Designing an antibody against Nostoc thioredoxin 2

The target is thioredoxin 2 from Nostoc sp., a small redox protein. The site spans its active-site loop and neighboring loops and helices.

Target sequence: MSKGVITITDAEFESEVLKAEQPVLVYFWASWCGPCQLMSPLINLAANTYSDRLKVVKLEIDPNPTTVKKYKVEGVPALRLVKGEQILDSTEGVISKDKLLSFLDTHLNNN

Starting antibody Fv: VH: EVQLVQSGAEVKKPGESLKISCKGSGYTFTDYAIGWVRQMPGKGLEWMGIISPSLGWKRYSPSFQGQVTISADKSITTAYLQWSSLKASDTAMYYCARWTAPGNFAYWGQGTLVTVSS VL: DIVMTQTPLSSPVTLGQPASISCRSSQSLENLDGISLLSWLQQRPGQPPRLLIYDASNRASGVPDRFSGSGAGTDFTLKISRVEAEDVGVYYCMQRYSDFYTFGGGTKVEIK

Predicted structure:
């Protein structure tokens, strides 16, 4: 079983996200964000469920302002689904399990 | 080695402005959010709000929205709490604390006592 | 807002004896992994607060093992197995489930 969610920083963003061959789900979070505690299990679920066609990374916002500004993240929790330089889809705020799976299936259903 | 050092006690009159400070040292200031907590005399703790120094993002408790301003100056690793017009009910001890990874509020300032009396 | 209710208000305890402090939240603090987002803080006289317990049962670094937290959902307990003189102070529970953290009203522990 893979260790699905990779923690990254601004320094690793190019290699882990921009140069990835798969689409990448980027999860933005903060230690002071109560609702982020509700999202972590769902992010792990996504990494396991889509392990063959999705890379999942998480990035703590406070030490990583460059990536936060690049993706115009204005609140946490936040998701950006990206492929190379292209943003395929995005969310801000807590979403349900069903909404997360639907969000990903919209872009990954070609298996 | 991580320290949060707050400015000294203040005695003010109603209607005066005030800005108190919390200087962080021993760590990378922009990596962590700073929160503020009020403790009125003989009372419990109240969360006031938080700032991300790297992003400039602020969140206020509803009870304090519009009543205080939280800010930071990352060039001198300092967070601030300020009032444009103090009230007697603002008399309290004010603490800053560093917000970190889940479950870690281990670093608190020593407190700044603010006394507002006519 | 999530209301946090602590009992008792005051807990006079004989030195070396146990103390037990209760905290109840107005709604569940449990995340999807079953982890309750509840912390316990200690405030000794004249000092800033200090983190004792996070996620209901995890001791913070440097906290003696005579302190333990238990409970889940809406009902939580902090226990001191053998009260020592340095344990005098006020203990607060705090939820970090929402964006607007709230504290219990505090429980004063004192030696009788």
């Amino acid at each position: 079983m893979s260790k699905g969610v990779i923690t990254i920083t601004d320094a690793e963003f190019e290699s882990e996200v921009l140069k990835a061959e798969q689409p990448v789900l980027v999860y933005f979070w903060a230690s002071w964000c109560g609702p982020c505690q509700l999202m972590s299990p769902l992010i792990n679920l996504a990494a396991n469920t889509y392990s063959d066609r999705l890379k999942v990374v998480k990035l703590e916002i406070d030490p990583n302002p460059t990536t936060v500004k690049k993706y115009k993240v204005e609140g946490v929790p936040a998701l950006r689904l990206v492929k190379g330089e292209q943003i395929l889809d995005s969310t801000e705020g807590v979403i349900s399990k069903d909404k997360l799976l639907s969000f990903l299936d919209t872009h990954l259903n070609n298996n | 080695e991580v320290q949060l050092v707050q400015s000294g006690a203040e005695v003010k009159k109603p209607g005066e402005s005030l800005k108190i400070s919390c200087k962080g040292s021993g760590y990378t200031f922009t990596d962590y959010a700073i929160g503020w907590v009020r403790q009125m005399p003989g009372k419990g703790l109240e969360w006031m709000g938080i700032i991300s120094p790297s992003l400039g993002w602020k969140r206020y408790s509803p009870s304090f929205q519009g009543q205080v301003t939280i800010s930071a100056d990352k060039s001198i690793t300092t967070a601030y709490l300020q009032w444009s017009s103090l009230k007697a009910s603002d008399t309290a001890m004010y603490y800053c604390a560093r917000w970190t990874a889940p479950g870690n509020f281990a670093y608190w300032g020593q407190g700044t006592l603010v006394t507002v009396s006519s | 807002d999530i209301v946090m209710t602590q009992t008792p208000l005051s807990s006079p305890v004989t030195l070396g004896q146990p103390a037990s402090i209760s905290c109840r939240s107005s709604q569940s603090l449990e995340n999807l992994d079953g982890i309750s987002l509840l912390s316990w803080l200690q405030q000794r006289p004249g000092q800033p607060p200090r983190l004792l317990i996070y996620d209901a049962s995890n001791r913070a670094s440097g906290v003696p093992d005579r302190f333990s937290g238990s409970g889940a959902g809406t009902d939580f307990t902090l226990k001191i197995s053998r009260v020592e003189a340095e344990d005098v102070g006020v203990y607060y529970c705090m939820q970090r489930y929402s964006d607007f953290y709230t504290f219990g009203g505090g429980t004063k522990v004192e030696i009788k």

Antibody residues carry H: (heavy) or L: (light), target residues have no prefix, and numbering is sequential along each chain. All structures and binding effects here are computed, not measured.

1. Q: What comes of H:Lys58Ile + H:Ala101Leu + L:Asn31Arg + L:Asp99Asn? H:Lys58 has no lasting target contact, H:Ala101 grazes Ser31, L:Asn31 brushes Gln37 and Leu38, and L:Asp99 rests on Pro35. A: The set is predicted to strengthen binding and becomes the parent sequence. H:Leu101 reaches Trp29, Ser31 and Gln37, while L:Arg31 hydrogen-bonds to Gln37's backbone and lies against Leu38 and Pro41. Longer side chains may cover more surface, though no change is isolated.

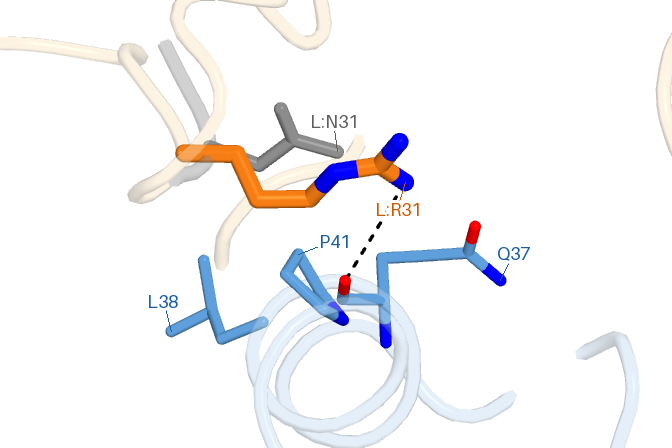
L:Asn31Arg beside Gln37, Leu38 and Pro41, with the old side chain gray, the new orange and the target blue. In every panel, a dashed line is a polar contact in that particular model; only those that persist from model to model count as bonds in the text.

2. Q: How does H:Thr100Val + L:Ser98Thr fare? The old threonine skims Ser31, and the serine skims Gly34 and Pro35. A: This pair is predicted to stabilize the complex and is kept. Neither residue gains a contact, so the benefit may lie in loop shape.

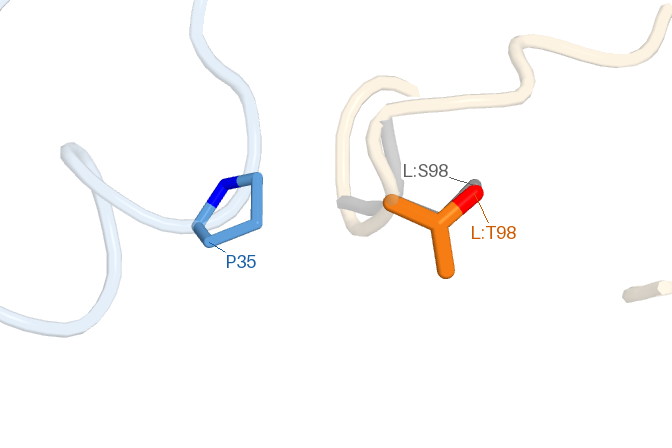
L:Ser98Thr near Pro35.

3. Q: What about H:Pro102Arg + H:Phe105Asp + L:Ala60Leu + L:Phe100Asp, all at positions without lasting target contact? A: Predicted binding is about the same, so the parent sequence stays. H:Arg102 hydrogen-bonds to Gln37 and H:Leu101 to Ser31, but H:Arg59 loses its bond to Glu74's backbone. Gains and losses may cancel.

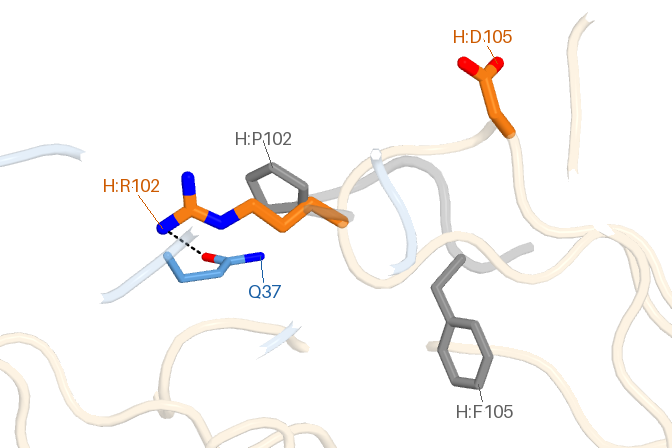
H:Pro102Arg + H:Phe105Asp with Gln37.

4. Q: What does H:Thr30His + H:Ser54Asn + H:Trp99Ser + L:Arg31Ile do? H:Thr30 grazes Asp62 and Pro63, H:Ser54 bonds to Asp62's backbone, H:Trp99 lies against Trp32, and L:Arg31 bonds to Gln37. A: Modelled stability holds level, and the set is dropped. H:Ser99 trades Trp32 packing for a hydrogen bond to Ser31, and H:Asn54 adds Pro65, perhaps offsetting the Gln37 bonds that L:Ile31 cannot make.

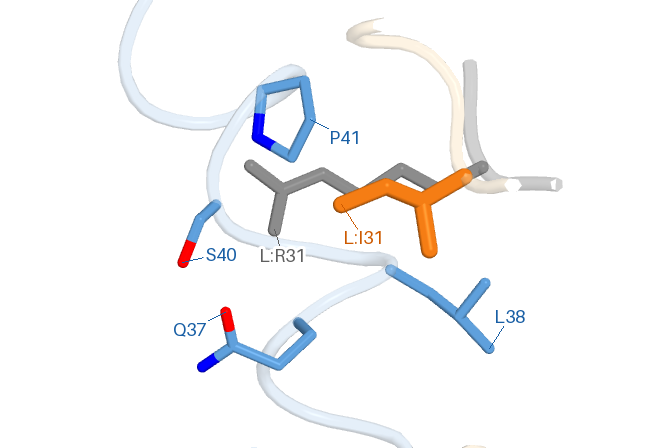
L:Arg31Ile beside Gln37, Leu38, Ser40 and Pro41.

5. Q: And H:Pro102Arg + L:Ala60Leu on their own? Neither old residue holds the target. A: They are predicted to weaken binding greatly and are discarded. H:Arg102 finds no steady partner, and H:Arg59 loses Glu74. Round 3 loses that bond too, so contacts don't explain the size of the drop.

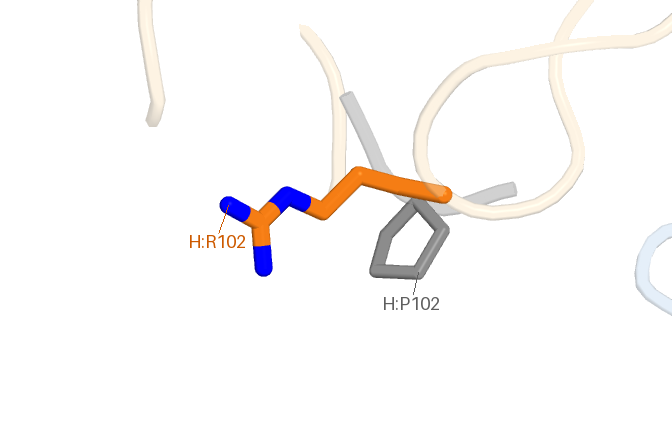
Close-up of H:Pro102Arg.

6. Q: What happens with H:Pro53Val + H:Pro102Arg, replacing two prolines that lack stable target contacts? A: Binding is predicted to be essentially unchanged, and the parent sequence stands. H:Val53 brushes Asp62 and H:Arg102 brushes Gln37. Neighboring residues gain contacts with Ser31 and Trp32, apparently too little to matter.

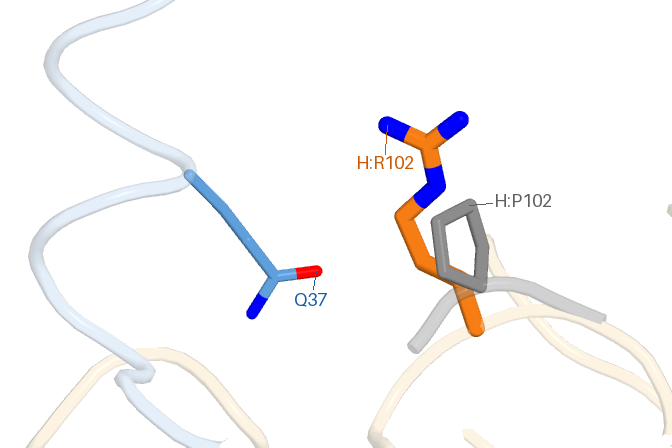
H:Pro102Arg near Gln37.

7. Q: How about H:Tyr32His + H:Leu101Tyr + L:Arg31Gln + L:Asn99Thr? H:Tyr32 skims Asp62, H:Leu101 meets Ser31, L:Arg31 bonds to Gln37, and L:Asn99 bonds to Gly34's backbone. A: The combination is predicted to destabilize the complex and is left behind. H:Tyr101 gains a hydrogen bond to Gln37, but both light-chain positions lose theirs, which may cost more.

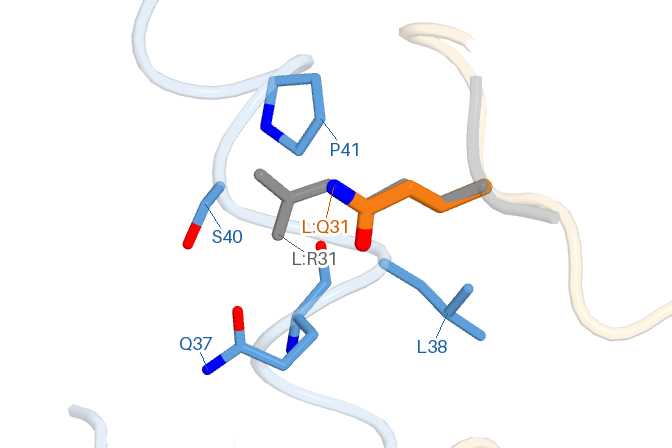
L:Arg31Gln beside Gln37, Leu38, Ser40 and Pro41.

8. Q: What follows from H:Asp31Arg + L:Thr98Leu? The aspartate rests on Pro63, and the threonine grazes Gly34 and Pro35. A: Binding is predicted to weaken sharply, so neither is kept. H:Arg31 retains Pro63, but L:Leu98 loses touch, L:Arg31 loses its bond to Gln37's backbone, and both it and L:Asp33 leave Pro41. The light chain may be pushed off this helix.

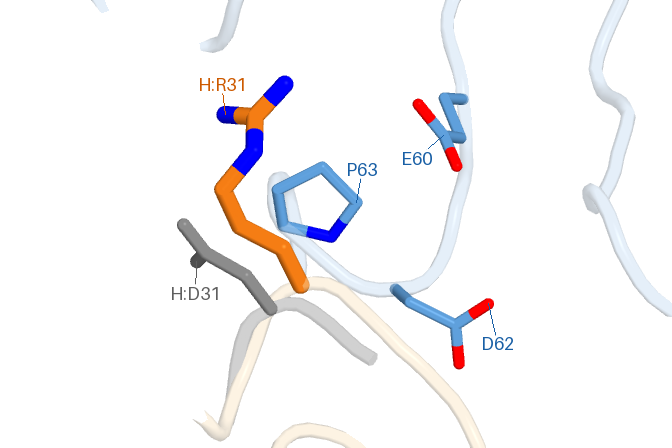
H:Asp31Arg with Glu60, Asp62 and Pro63.

9. Q: Where does H:Pro102Arg + H:Asn104Asp + L:Asn58Thr + L:Arg96Ala lead? Of the old residues, only L:Arg96 even brushes the target, at Gly34. A: The set is predicted to stabilize the complex slightly and becomes the parent sequence. H:Arg102 hydrogen-bonds to Gln37, H:Val100 meets Ser31, and H:Leu101 bonds to Ser31 backbone to backbone. Removing one arginine and adding an aspartate might help accommodate the new positive charge.

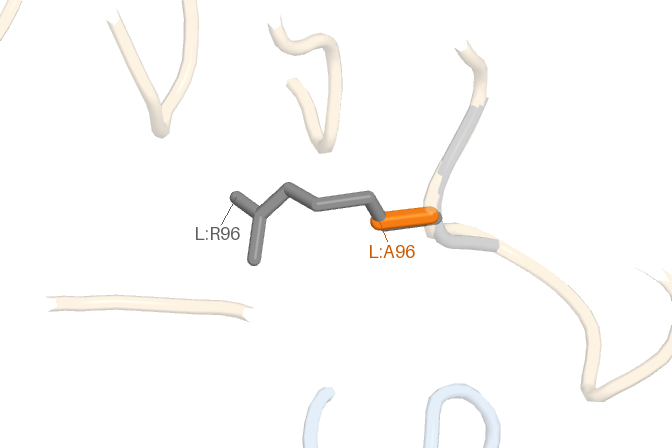
Close-up of L:Arg96Ala.

10. Q: What is the effect of H:Thr30Met + H:Ile50Ser + H:Val100His + H:Arg102Asn? H:Thr30 skims Asp62 and Pro63, H:Ile50 presses on Trp32, H:Val100 meets Ser31, and H:Arg102 bonds to Gln37. A: These changes are predicted to weaken binding and are dropped. H:Asn102 still bonds to Gln37, but H:Ser50 falls short of Trp32 and L:Arg31 loses its bond to Gln37's backbone. Reduced nonpolar cover for Trp32 is one plausible cause.

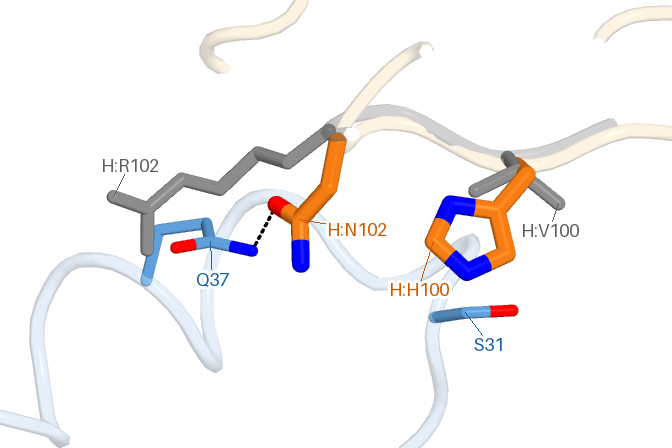
H:Arg102Asn + H:Val100His with Ser31 and Gln37.

11. Q: How does the complex respond to H:Ala33Val + H:Ser54Arg? The alanine sits against Trp32, and the serine bonds to Asp62's backbone. A: The pair is predicted to destabilize it severely, and the parent sequence stays. Both replacements keep those contacts, yet H:Trp99 loses Trp32, H:Asp31 loses Pro63 and H:Leu55 loses Val68. Extra bulk probably wedges the surfaces apart.

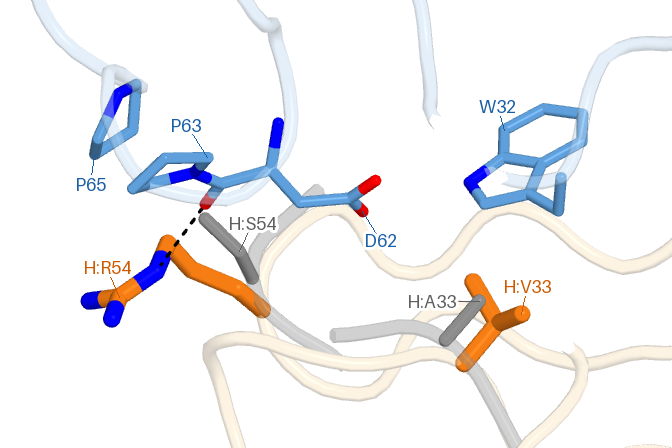
H:Ser54Arg + H:Ala33Val with Trp32, Asp62, Pro63 and Pro65.

12. Q: What about H:Ser52Arg + H:Trp57Asn + H:Leu101Trp + L:Thr98His? H:Ser52 bonds to Asp62, H:Trp57 covers Trp32, Ile61 and Val73 through Val76, H:Leu101 meets Ser31 through Cys33, and L:Thr98 grazes Gly34 and Pro35. A: This variant is predicted to weaken binding greatly and is discarded. Its placement is too uncertain to assign contacts. Losing a broad aromatic ring while enlarging three other residues could spoil the fit.

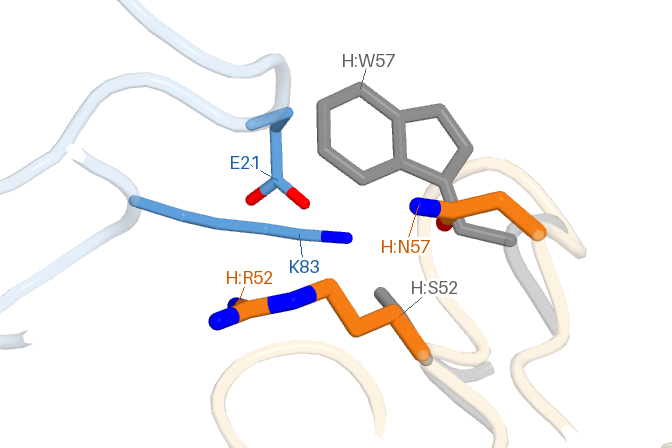
H:Trp57Asn + H:Ser52Arg with Glu21 and Lys83, the old binder overlaid on the new pose.

13. Q: What comes of H:Pro53Val + L:Ala60Leu, where neither old residue has a steady target partner? A: Together they are predicted to strengthen binding, and both carry forward. Neither engages the target. Elsewhere, L:Ala96's backbone gains a bond to Gln37, while H:Trp57 loses Trp32 and H:Ser54 packs less against Asp62. The effect seems indirect and, given rounds 5 and 6, dependent on the surrounding sequence.

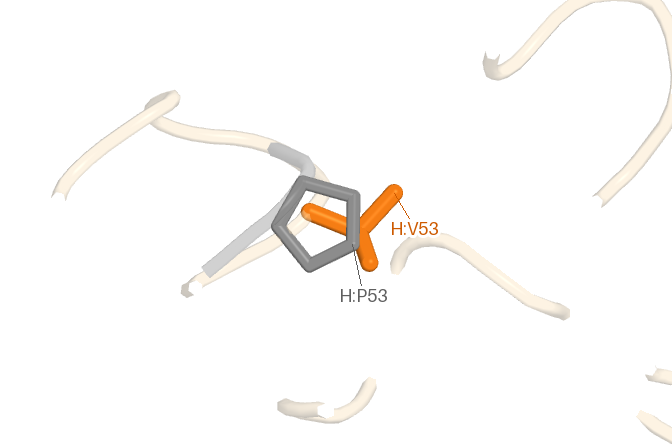
Close-up of H:Pro53Val.

14. Q: How does H:Arg102His + L:Arg31Asn fare? Both arginines hydrogen-bond to Gln37, and L:Arg31 also touches Leu38 and Pro41. A: Computed binding hardly moves, so the parent sequence remains. H:His102 only skims Ser31, while L:Asn31 keeps Leu38 and the bond to Gln37's backbone. Neither arginine appears essential here.

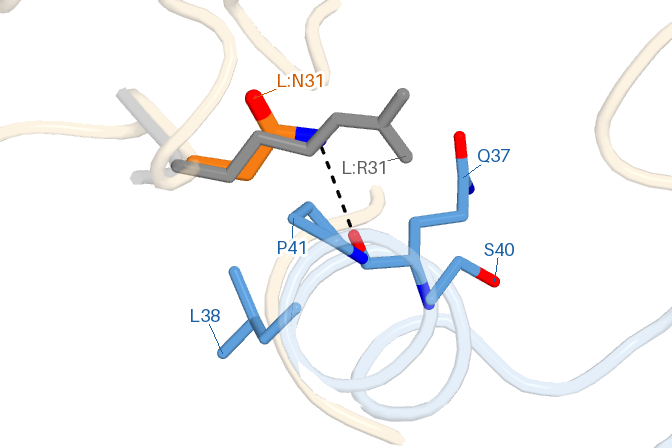
L:Arg31Asn beside Gln37, Leu38, Ser40 and Pro41.

15. Q: What does H:Thr30Arg + H:Trp99Ile + H:Arg102Tyr + L:Asp55Ser do? H:Thr30 grazes Asp62 and Pro63, H:Trp99 lies against Trp32, H:Arg102 bonds to Gln37, and L:Asp55 brushes Gln37. A: The set is predicted to destabilize the complex and is not kept. H:Ile99 still meets Trp32, but H:Leu101 leaves it, and backbone bonding to Ser31 shifts to H:Tyr102 and H:Gly103. The rearranged loop may fit less well.

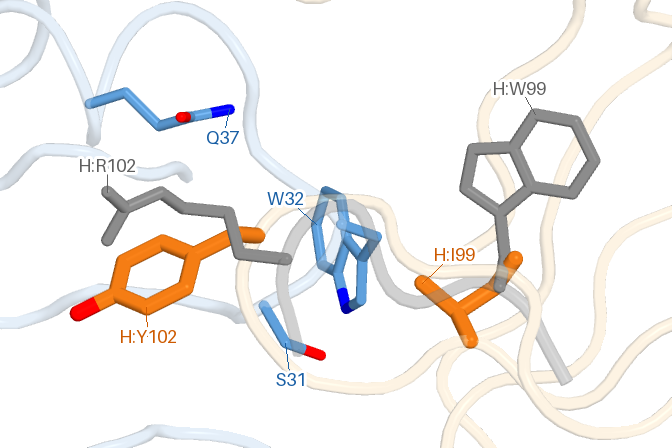
H:Arg102Tyr + H:Trp99Ile with Ser31, Trp32 and Gln37.

16. Q: What happens with H:Asp104Glu + L:Arg31Asn + L:Thr98Ser + L:Asn99Asp? H:Asp104 has no lasting contact, L:Thr98 skims Gly34 and Pro35, and L:Arg31 and L:Asn99 bond to the backbones of Gln37 and Gly34, respectively. A: Predicted stability is about equal, and the parent sequence stands. L:Asn31 keeps its bond, while L:Asp99 retains only Pro35. Three starting residues return at little apparent cost, suggesting that rounds 1 and 2 may owe more to their heavy-chain changes.

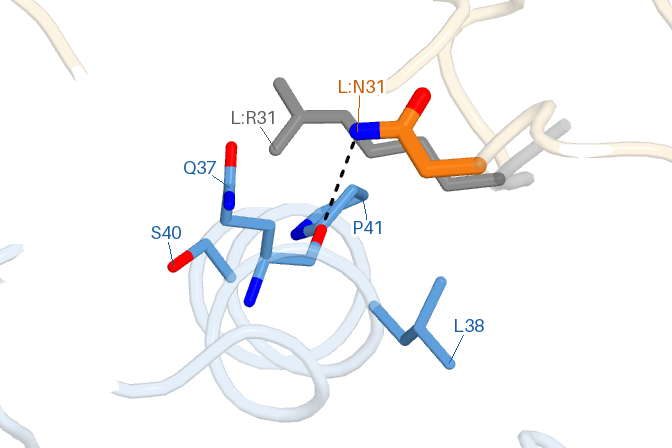
L:Arg31Asn with Gln37, Leu38, Ser40 and Pro41.

The best design combines rounds 1, 2, 9 and 13. Its interface is confidently modelled, and it is predicted to bind far more strongly than the start.

Final sequence: VH: EVQLVQSGAEVKKPGESLKISCKGSGYTFTDYAIGWVRQMPGKGLEWMGIISVSLGWIRYSPSFQGQVTISADKSITTAYLQWSSLKASDTAMYYCARWVLRGDFAYWGQGTLVTVSS VL: DIVMTQTPLSSPVTLGQPASISCRSSQSLERLDGISLLSWLQQRPGQPPRLLIYDASTRLSGVPDRFSGSGAGTDFTLKISRVEAEDVGVYYCMQAYTNFYTFGGGTKVEIK

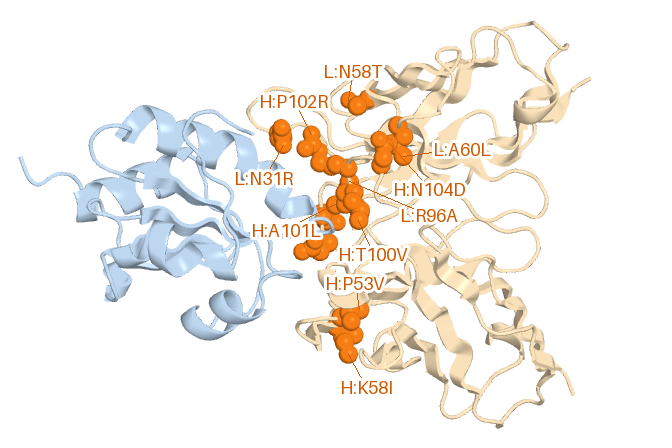
The whole final complex, with the target pale blue, the antibody pale orange and changed side chains as orange spheres.

The predictions favor nonpolar cover around Trp32, supplied by small H:Ala33 and larger H:Ile50, H:Trp99 and H:Leu101, although one variant tolerates serine at H:99. Small polar side chains at H:52 and H:54 suit Asp62, while hydrophobic H:Leu55 and aromatic H:Trp57 cover the patch around Ile61 and Val68.

The favored design also hydrogen-bonds to exposed target backbone: H:Leu101 to Ser31, L:Tyr101 to Trp32, and L:Arg31 to Gln37, where asparagine also serves. L:Leu32, L:Leu37 and L:Tyr97 provide packing along the helix from Gln37 to Leu42.

The predictions disfavor combinations that crowd H:33, H:52, H:54 or L:98, put arginine at H:31, or replace H:Ile50 or H:Trp57 with smaller polar residues. These changes all come in groups, so individual blame is uncertain, and even positions without target contact are best judged alongside the rest of the sequence.